Engineer: The target is ribosome recycling factor from the Patescibacteria group: MTYQDIIKRVTPELEELISRLSAEMIKMRTGRADPSLIADIKVNCFGQEFPLKQLAVVSASGQKEILIQPWDVSYLEPILSSLSRSSLGSGLSAEKNLIRLSLPPLTEEYRKNFLRILSEKTEEQRVVIRKIRERIWKEIQAGEKEGSIREDDKFRGKEELDKLVKKYNEKIEEMAEKKKKEVME

The starting minibinder is: SREADDELMERTERLYEEYSIEKGGIIAAYKKGKISKEEALKRLKKLMEKNRKKMEKAMRDYLRRQ

In silico complex, binder last:
């Protein structure tokens, strides 16, 4: 097993970590228009409940507005009724068959808590990256001690590993900074 | 813009009218016994999917102008 074979396994692990962090960040509400905020709201339509996304086109329009276009005119009143009862109901307006939902501004208390949670989640992932680096470095060192990895290839492996770690730590920082900007607006 | 809003509303109003006419035709054919319940449901499902795609396109075109 070459050091390249050992290092090759690192990228999929790091990409999975990024994918999980991205999924967690999507769940963190920033006050920006995002169809996912309302797409799963249950709408009572003629005695049955359906998620909103099954009854309408739900789209972001700008930073603070969600547009909802029912696919059938008969869904309009059930959708309005269900959305009016939600915490976002005060931002609703309708013209003919187009529903507009204006999002309220976030409180300062919410922003402070959001930033604290974001910092915790990003630091958790940096810790995981550090553990991955330590594990892979120990594998490379063990390979040298066993004679399957040459000393100069050990140092090349270390350089490649550190480059990958730096790249993915930078990705995490970029993701966090983008999320901070979204909540601070 | 107000112009883009008006265009979207006119376009989707026409789509609703077309959908309503086609839906009514399928239901009438079923009630007259010309098609089975199973065939009526199949046609309604296809009609709903067609209308959904047209509505999605109308919304995409509107948002592109924003």
């Amino acid at each position: 097993m070459t050091y390249q074979d050992i290092i090759k396994r690192v990228t999929p692990e790091l990409e999975e970590l990024i994918s999980r962090l991205s999924a967690e960040m999507i769940k963190m509400r920033t006050g920006r228009a995002d169809p996912s905020l309302i797409a799963d709201i249950k709408v009572n339509c003629f005695g049955q409940e359906f998620p909103l996304k099954q009854l309408a086109v739900v789209s972001a329009s700008g930073q603070k507005e969600i547009l909802i276009q029912p696919w059938d005119v008969s869904y309009l009143e059930p959708i309005l009724s269900s959305l009016s009862r939600s915490s976002l109901g005060s931002g609703l307006s309708a013209e003919k068959n187009l529903i507009r939902l204006s999002l309220p501004p976030l409180t300062e208390e919410y922003r402070k808590n959001f930033l604290r949670i974001l910092s915790e989640k990003t630091e958790e992932q940096r810790v995981v990256i550090r553990k991955i680096r330590e594990r892979i470095w120990k594998e490379i060192q063990a390979g040298e001690k066993e004679g399957s990895i040459r000393e100069d290839d050990k140092f090349r492996g270390k350089e490649e590993l550190d480059k990958l770690v730096k790249k993915y730590n930078e990705k995490i920082e970029e993701m966090a900074e983008k999320k901070k900007k979204e909540v601070m607006e | 813009s107000r112009e883009a809003d008006d265009e979207l509303m006119e376009r989707t109003e026409r789509l609703y009218e077309e959908y309503s006419i086609e839906k009514g035709g399928i239901i009438a054919a079923y009630k007259k016994g010309k098609i089975s319940k199973e065939e009526a449901l199949k046609r309604l499902k296809k009609l709903m999917e067609k209308n959904r795609k047209k509505m999605e396109k109308a919304m995409r075109d509107y948002l592109r102008r924003q």

Analyst: None of these binders has been made or tested; structures and outcomes alike are predictions.

Engineer: Binder Met55, on helix 2, rests against the target's Gln69 and Trp71. Would the Met55Tyr mutant be a stronger or weaker candidate?

Analyst: Much weaker, by prediction, with no reliable binding arrangement. A rigid ring probably fits poorly where flexible methionine lies.

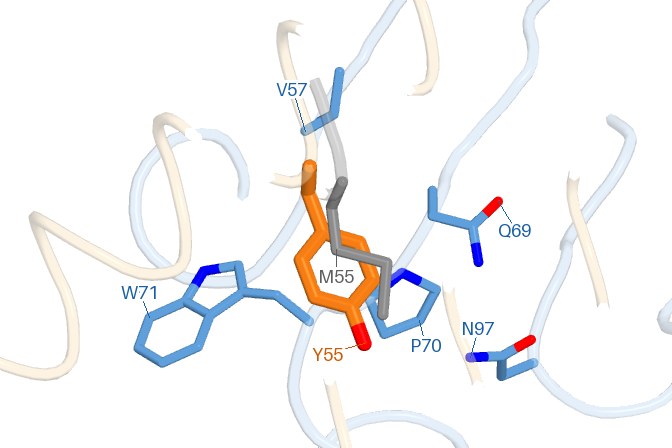
Met55Tyr near target Gln69 and Trp71, with the old side chain gray, the new one orange and target residues blue. Only one of the repeated predictions is pictured each time, with dashes for its possible hydrogen bonds; some don't hold up in repeat predictions, and the text doesn't count them.

Engineer: What does Leu63Ala do to binding? That helix 2 leucine touches target Ser61.

Analyst: It sharply weakens predicted binding, leaving the binder's placement uncertain. Alanine may be too short to cover this strand.

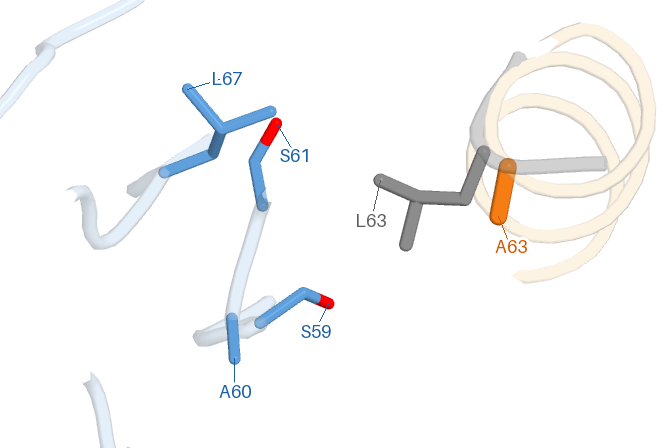
Leu63Ala, laid onto the earlier design's pose, near target Ser61 and Leu67.

Engineer: Binder Arg52, on helix 2, lies against target Trp71. Does Arg52Phe gain or lose affinity?

Analyst: It loses a great deal of predicted affinity, and no convincing complex forms. Tryptophan may prefer a long, positively charged neighbor here to another ring.

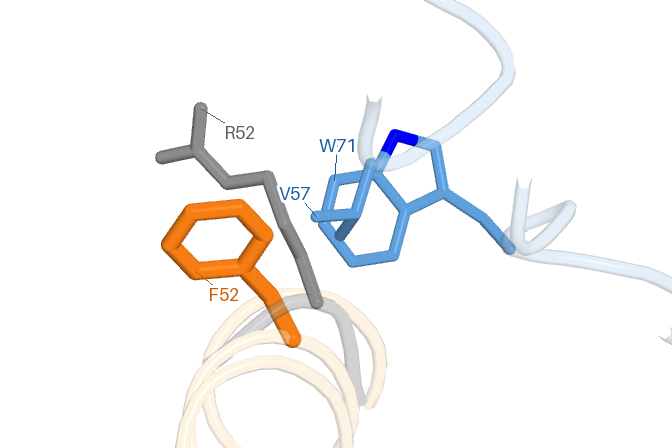
Arg52Phe near target Val57 and Trp71.

Engineer: Does Met9Lys with Met55Tyr bring stronger binding? Met9, on helix 1, touches target Glu95 and Lys96, while Met55 meets Gln69 and Trp71.

Analyst: No, modelled binding weakens greatly, without a dependable fit. Met55Tyr does that alone, so we learn little about the lysine.

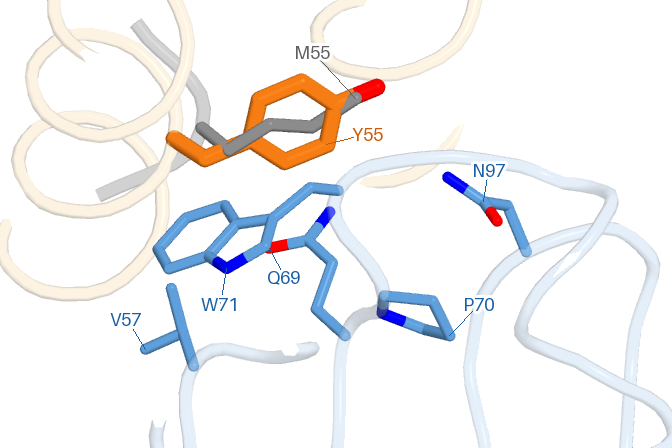
Met55Tyr near target Gln69, Pro70 and Trp71.

Engineer: Is Tyr16Phe with Leu63Asn tolerated? Binder Tyr16 hydrogen-bonds to target Gln69 and the Pro70 backbone, and touches Asp72, Val73 and Asn97. Leu63 meets Ser61.

Analyst: No, predicted affinity falls steeply and the docking is unresolved. Phenylalanine lacks the hydrogen-bonding hydroxyl, and asparagine replaces a greasy side chain with a polar one. Either could be responsible.

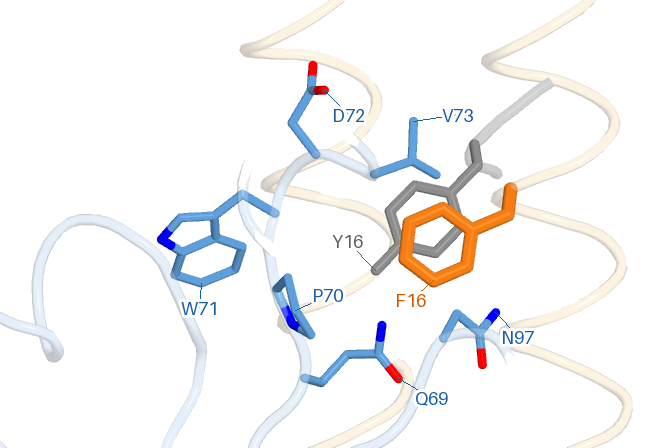
Tyr16Phe near target Gln69, Pro70, Asp72 and Asn97.

Engineer: Would Met9Leu alone make a stronger or weaker candidate? The methionine contacts target Glu95 and Lys96.

Analyst: Stronger, the prediction says, and it becomes the incumbent. Leucine keeps both contacts and adds target Leu98, so its branched shape probably fills this spot better. The gain comes despite binder Asp6 now sitting near the similarly charged Glu95.

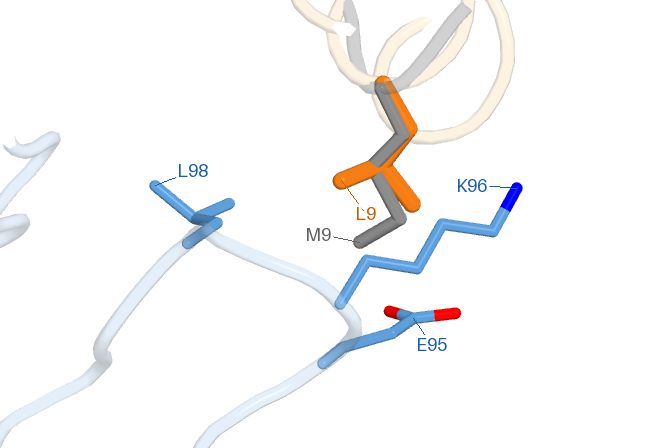
Met9Leu near target Glu95, Lys96 and Leu98.

Engineer: What do Leu8Ala and Glu56Ser do together? In the incumbent, Leu8 touches target Leu98, and Glu56 lies against Trp71.

Analyst: They severely weaken computed binding, and the binder finds no clear seat. Both shorten contacting side chains, so lost packing is plausible, though their shares are unknown.

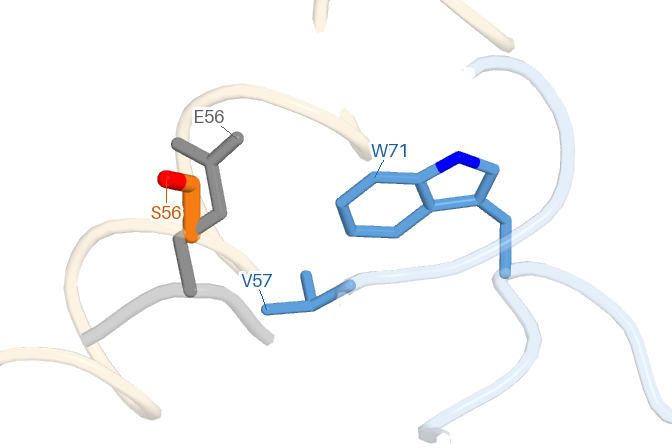
Glu56Ser near target Val57 and Trp71.

Engineer: Binder Lys23, on helix 1, only grazes target Asp72 in the incumbent. Does Lys23Met gain or lose affinity?

Analyst: It loses heavily in the prediction, with no trustworthy complex. So faint a contact hardly explains that, but the pair forms a salt bridge in the starting design, suggesting that the charge matters.

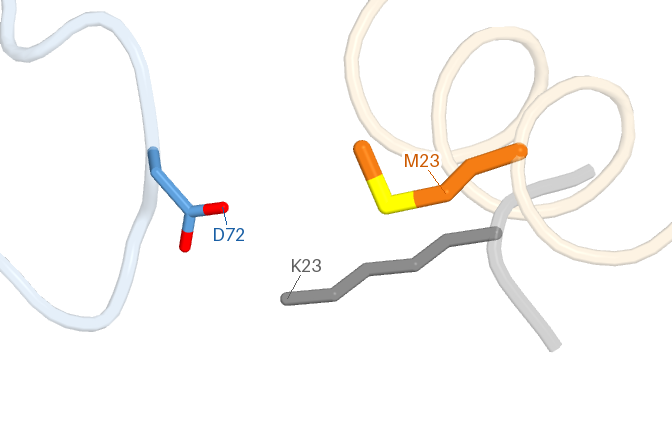
Lys23Met near target Asp72.

Engineer: Does Met59His with Leu63Phe bind more strongly than the incumbent? Binder Met59 covers target Val57 and Leu67, and Leu63 touches Ser61.

Analyst: No, predicted binding weakens. His59 keeps Val57, trades Leu67 for Gln69 and hydrogen-bonds to target Ser59, while Phe63 spreads across Ser59, Ala60, Ser61 and Leu67. However, helix 1 loses its Arg2 salt bridge to target Glu95, along with Leu8's contact with Leu98 and Tyr16's with Asp72. The rings may shift the whole binder.

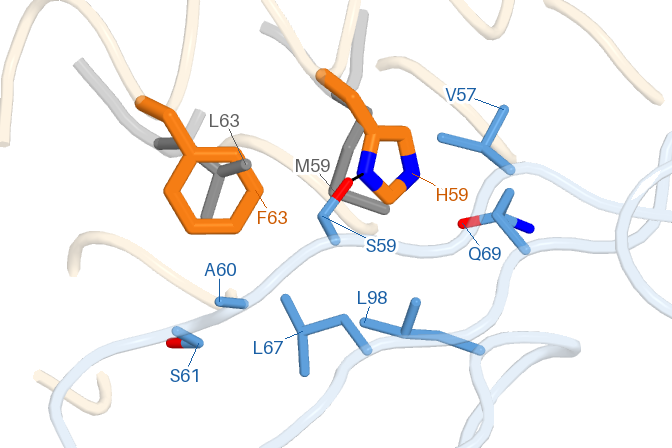
Met59His and Leu63Phe near target Val57, Ser59, Ser61 and Leu67.

Engineer: Binder Asp5, on helix 1, forms a salt bridge with target Arg100. Is Asp5Thr tolerated?

Analyst: Yes, and predicted affinity even improves, making this the incumbent. Threonine merely brushes Glu95 and Arg100, so the contacts don't explain the gain. Removing a negative charge near target Glu95 might help.

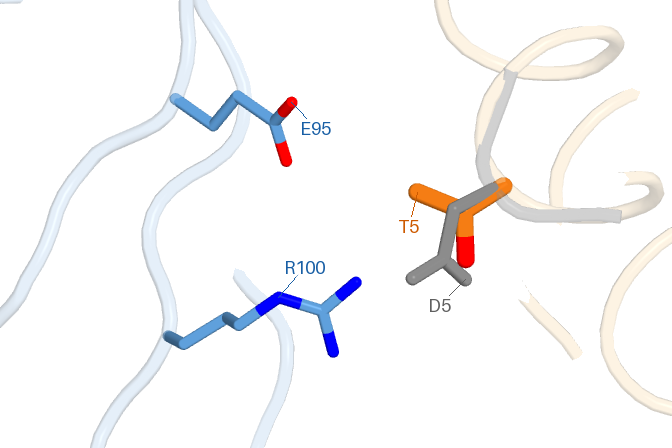
Asp5Thr near target Glu95 and Arg100.

Engineer: Would Leu8Tyr with Glu18Lys be stronger or weaker? Binder Leu8 now only skims target Leu98, and Glu18 has no lasting target contact.

Analyst: Stronger, as modelled, and both edits join the incumbent. Tyr8 lies against Leu98 and Gln69 and hydrogen-bonds to the latter, while binder Glu13 gains a hydrogen bond to target Asn97. Lys18 stays out of contact. Tyrosine's reach and polar tip offer a likely explanation, but neither edit is tested alone.

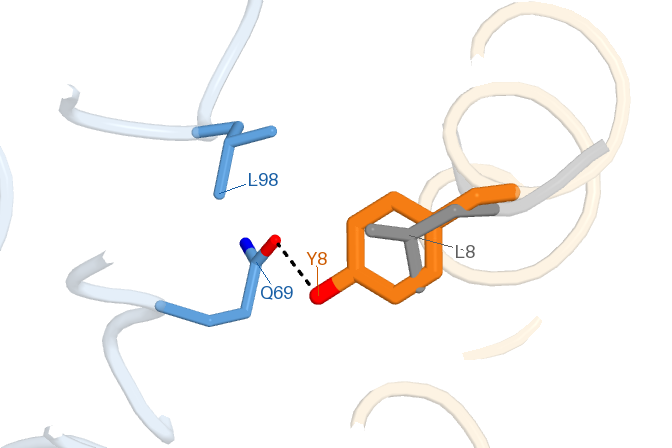
Leu8Tyr near target Gln69 and Leu98.

Engineer: What do Lys23Gln and Glu56Asp do? Here Lys23 forms a salt bridge with target Asp72, and Glu56 rests against Trp71.

Analyst: They greatly weaken predicted binding, leaving no settled orientation. Glutamine removes the charge, as methionine does, and aspartate shortens the reach toward Trp71, as serine does. Either or both may matter.

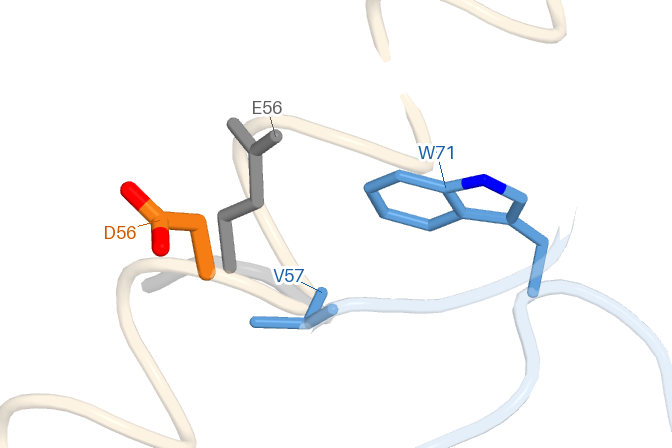
Glu56Asp near target Val57 and Trp71.

Engineer: Does Tyr8Phe with Arg52Lys gain or lose affinity? Tyr8 touches target Leu98 and hydrogen-bonds to Gln69, and Arg52 contacts Trp71.

Analyst: It loses predicted affinity. Phe8 still touches both neighbors but cannot make the hydrogen bond. Lys52 still meets Trp71, though without arginine's flat, stackable end. Both losses are plausible causes.

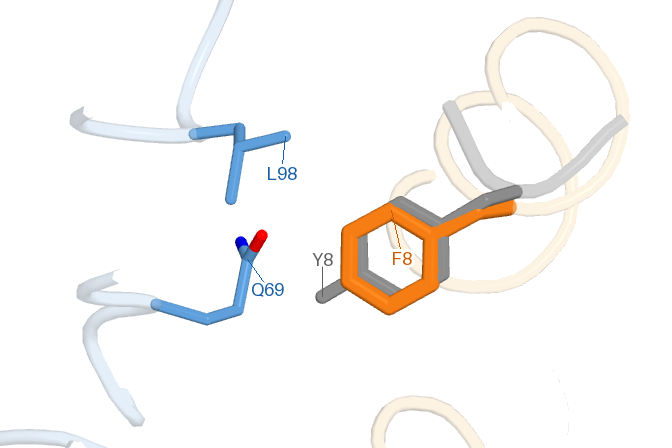
Tyr8Phe near target Gln69 and Leu98.

Engineer: Does Leu63His bring stronger binding? The leucine still sits against target Ser61.

Analyst: No, computed binding weakens drastically, with no credible placement. Alongside alanine and asparagine, this suggests the position needs nonpolar bulk. Phenylalanine at least retains a defined complex, although its mutant also falls behind.

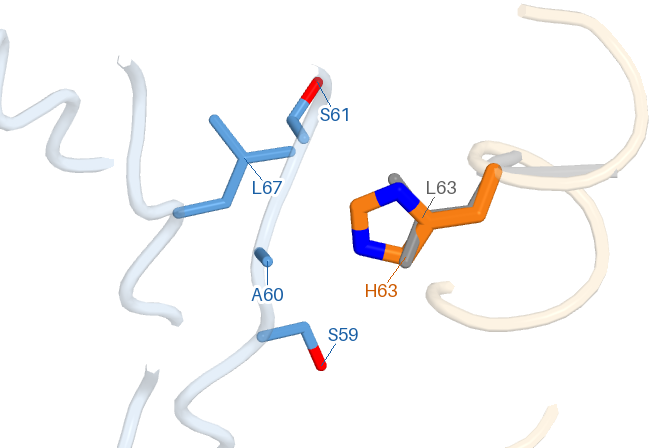
Leu63His, laid onto the earlier design's pose, near target Ser61 and Leu67.

Engineer: Is Met48Phe with Asn51His tolerated? On helix 2, Met48 hardly reaches target Tyr75, and Asn51 hydrogen-bonds to the Trp71 backbone.

Analyst: Yes, and predicted affinity improves, so both enter the incumbent. Phe48 settles against Trp71, and His51 preserves the backbone hydrogen bond. Binder Tyr16 also picks up contact with target Pro70, and Met55 with Gln69. Enclosing the tryptophan more fully may help, but the credit belongs to the pair.

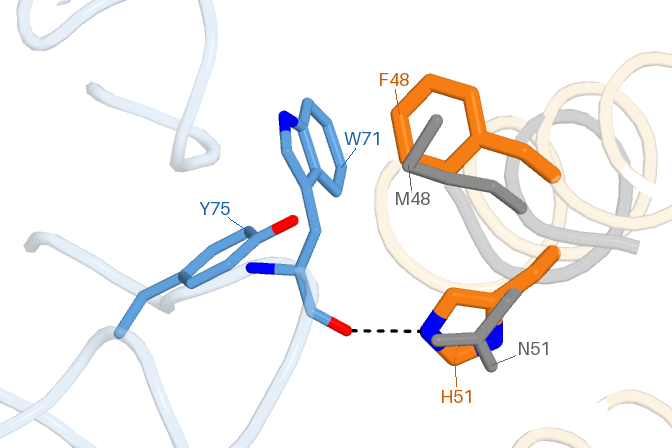
Met48Phe and Asn51His near target Trp71 and Tyr75.

Engineer: Would Thr12Leu with His51Ile be stronger or weaker? Binder Thr12 touches target Gln69, and His51 bonds to the Trp71 backbone.

Analyst: Weaker, by prediction. Ile51 cannot make that bond and loses steady contact. Leu12 still touches Gln69, which gains a contact with binder Met59 and a hydrogen bond to Met55's backbone. Yet Gln69 loses its packing with Tyr8 and Met55 and its hydrogen bond to Tyr16. Leucine may crowd it, though the edits aren't separated.

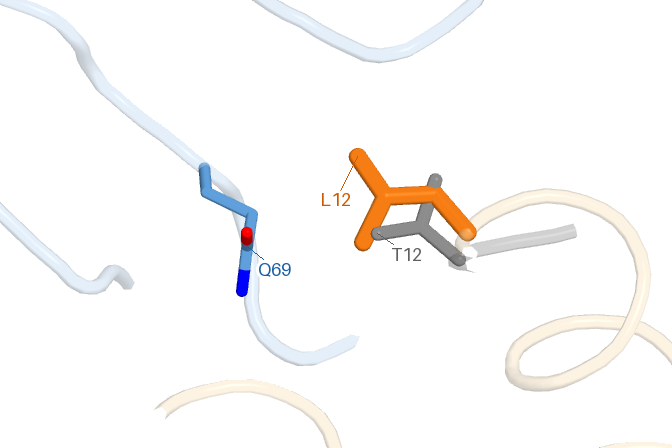
Thr12Leu near target Gln69.

Engineer: Which design comes out best overall?

Analyst: The incumbent carrying Asp5Thr, Leu8Tyr, Met9Leu, Glu18Lys, Met48Phe and Asn51His. It is predicted to bind far better than the start, with a confidently modelled interface: SREATDEYLERTERLYEKYSIEKGGIIAAYKKGKISKEEALKRLKKLFEKHRKKMEKAMRDYLRRQ

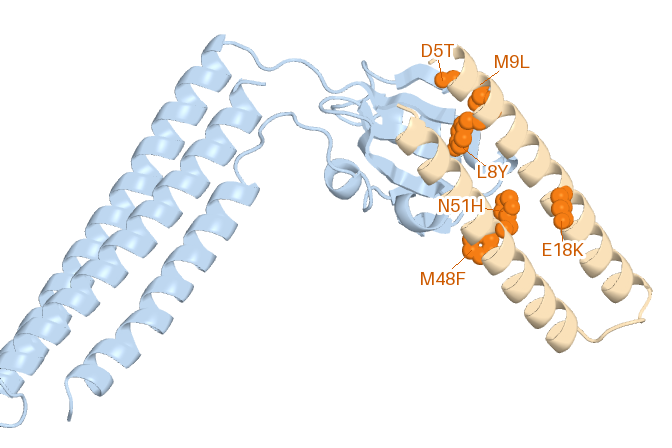
The whole final complex, with the target pale blue, the binder pale orange and side chains that differ from the start as orange spheres.

Engineer: What does this target want from a binder?

Analyst: The predictions favor a close fit around target Gln69 and Trp71. On the binder's helix 1, that means tyrosines at 8 and 16 hydrogen-bonding to Gln69, with small Thr12 alongside. Leu9 adds nonpolar contact with target Leu98, and Lys23 supplies a positive charge for Asp72.

On helix 2, they favor surrounding Trp71 with aromatic Phe48, long Arg52 and Glu56, flexible Met55, and a hydrogen-bonding side chain at 51. Nonpolar Met59 and Leu63 cover the target's strands, while Tyr62 bonds to Arg100.

The clearest things to avoid are tyrosine at 55, phenylalanine at 52, an uncharged residue at 23, and a small or polar one at 63. Shortening Glu56 or removing either helix 1 hydroxyl that bonds to Gln69 also looks risky, though that evidence comes only from paired edits. The salt bridge from position 5 appears dispensable.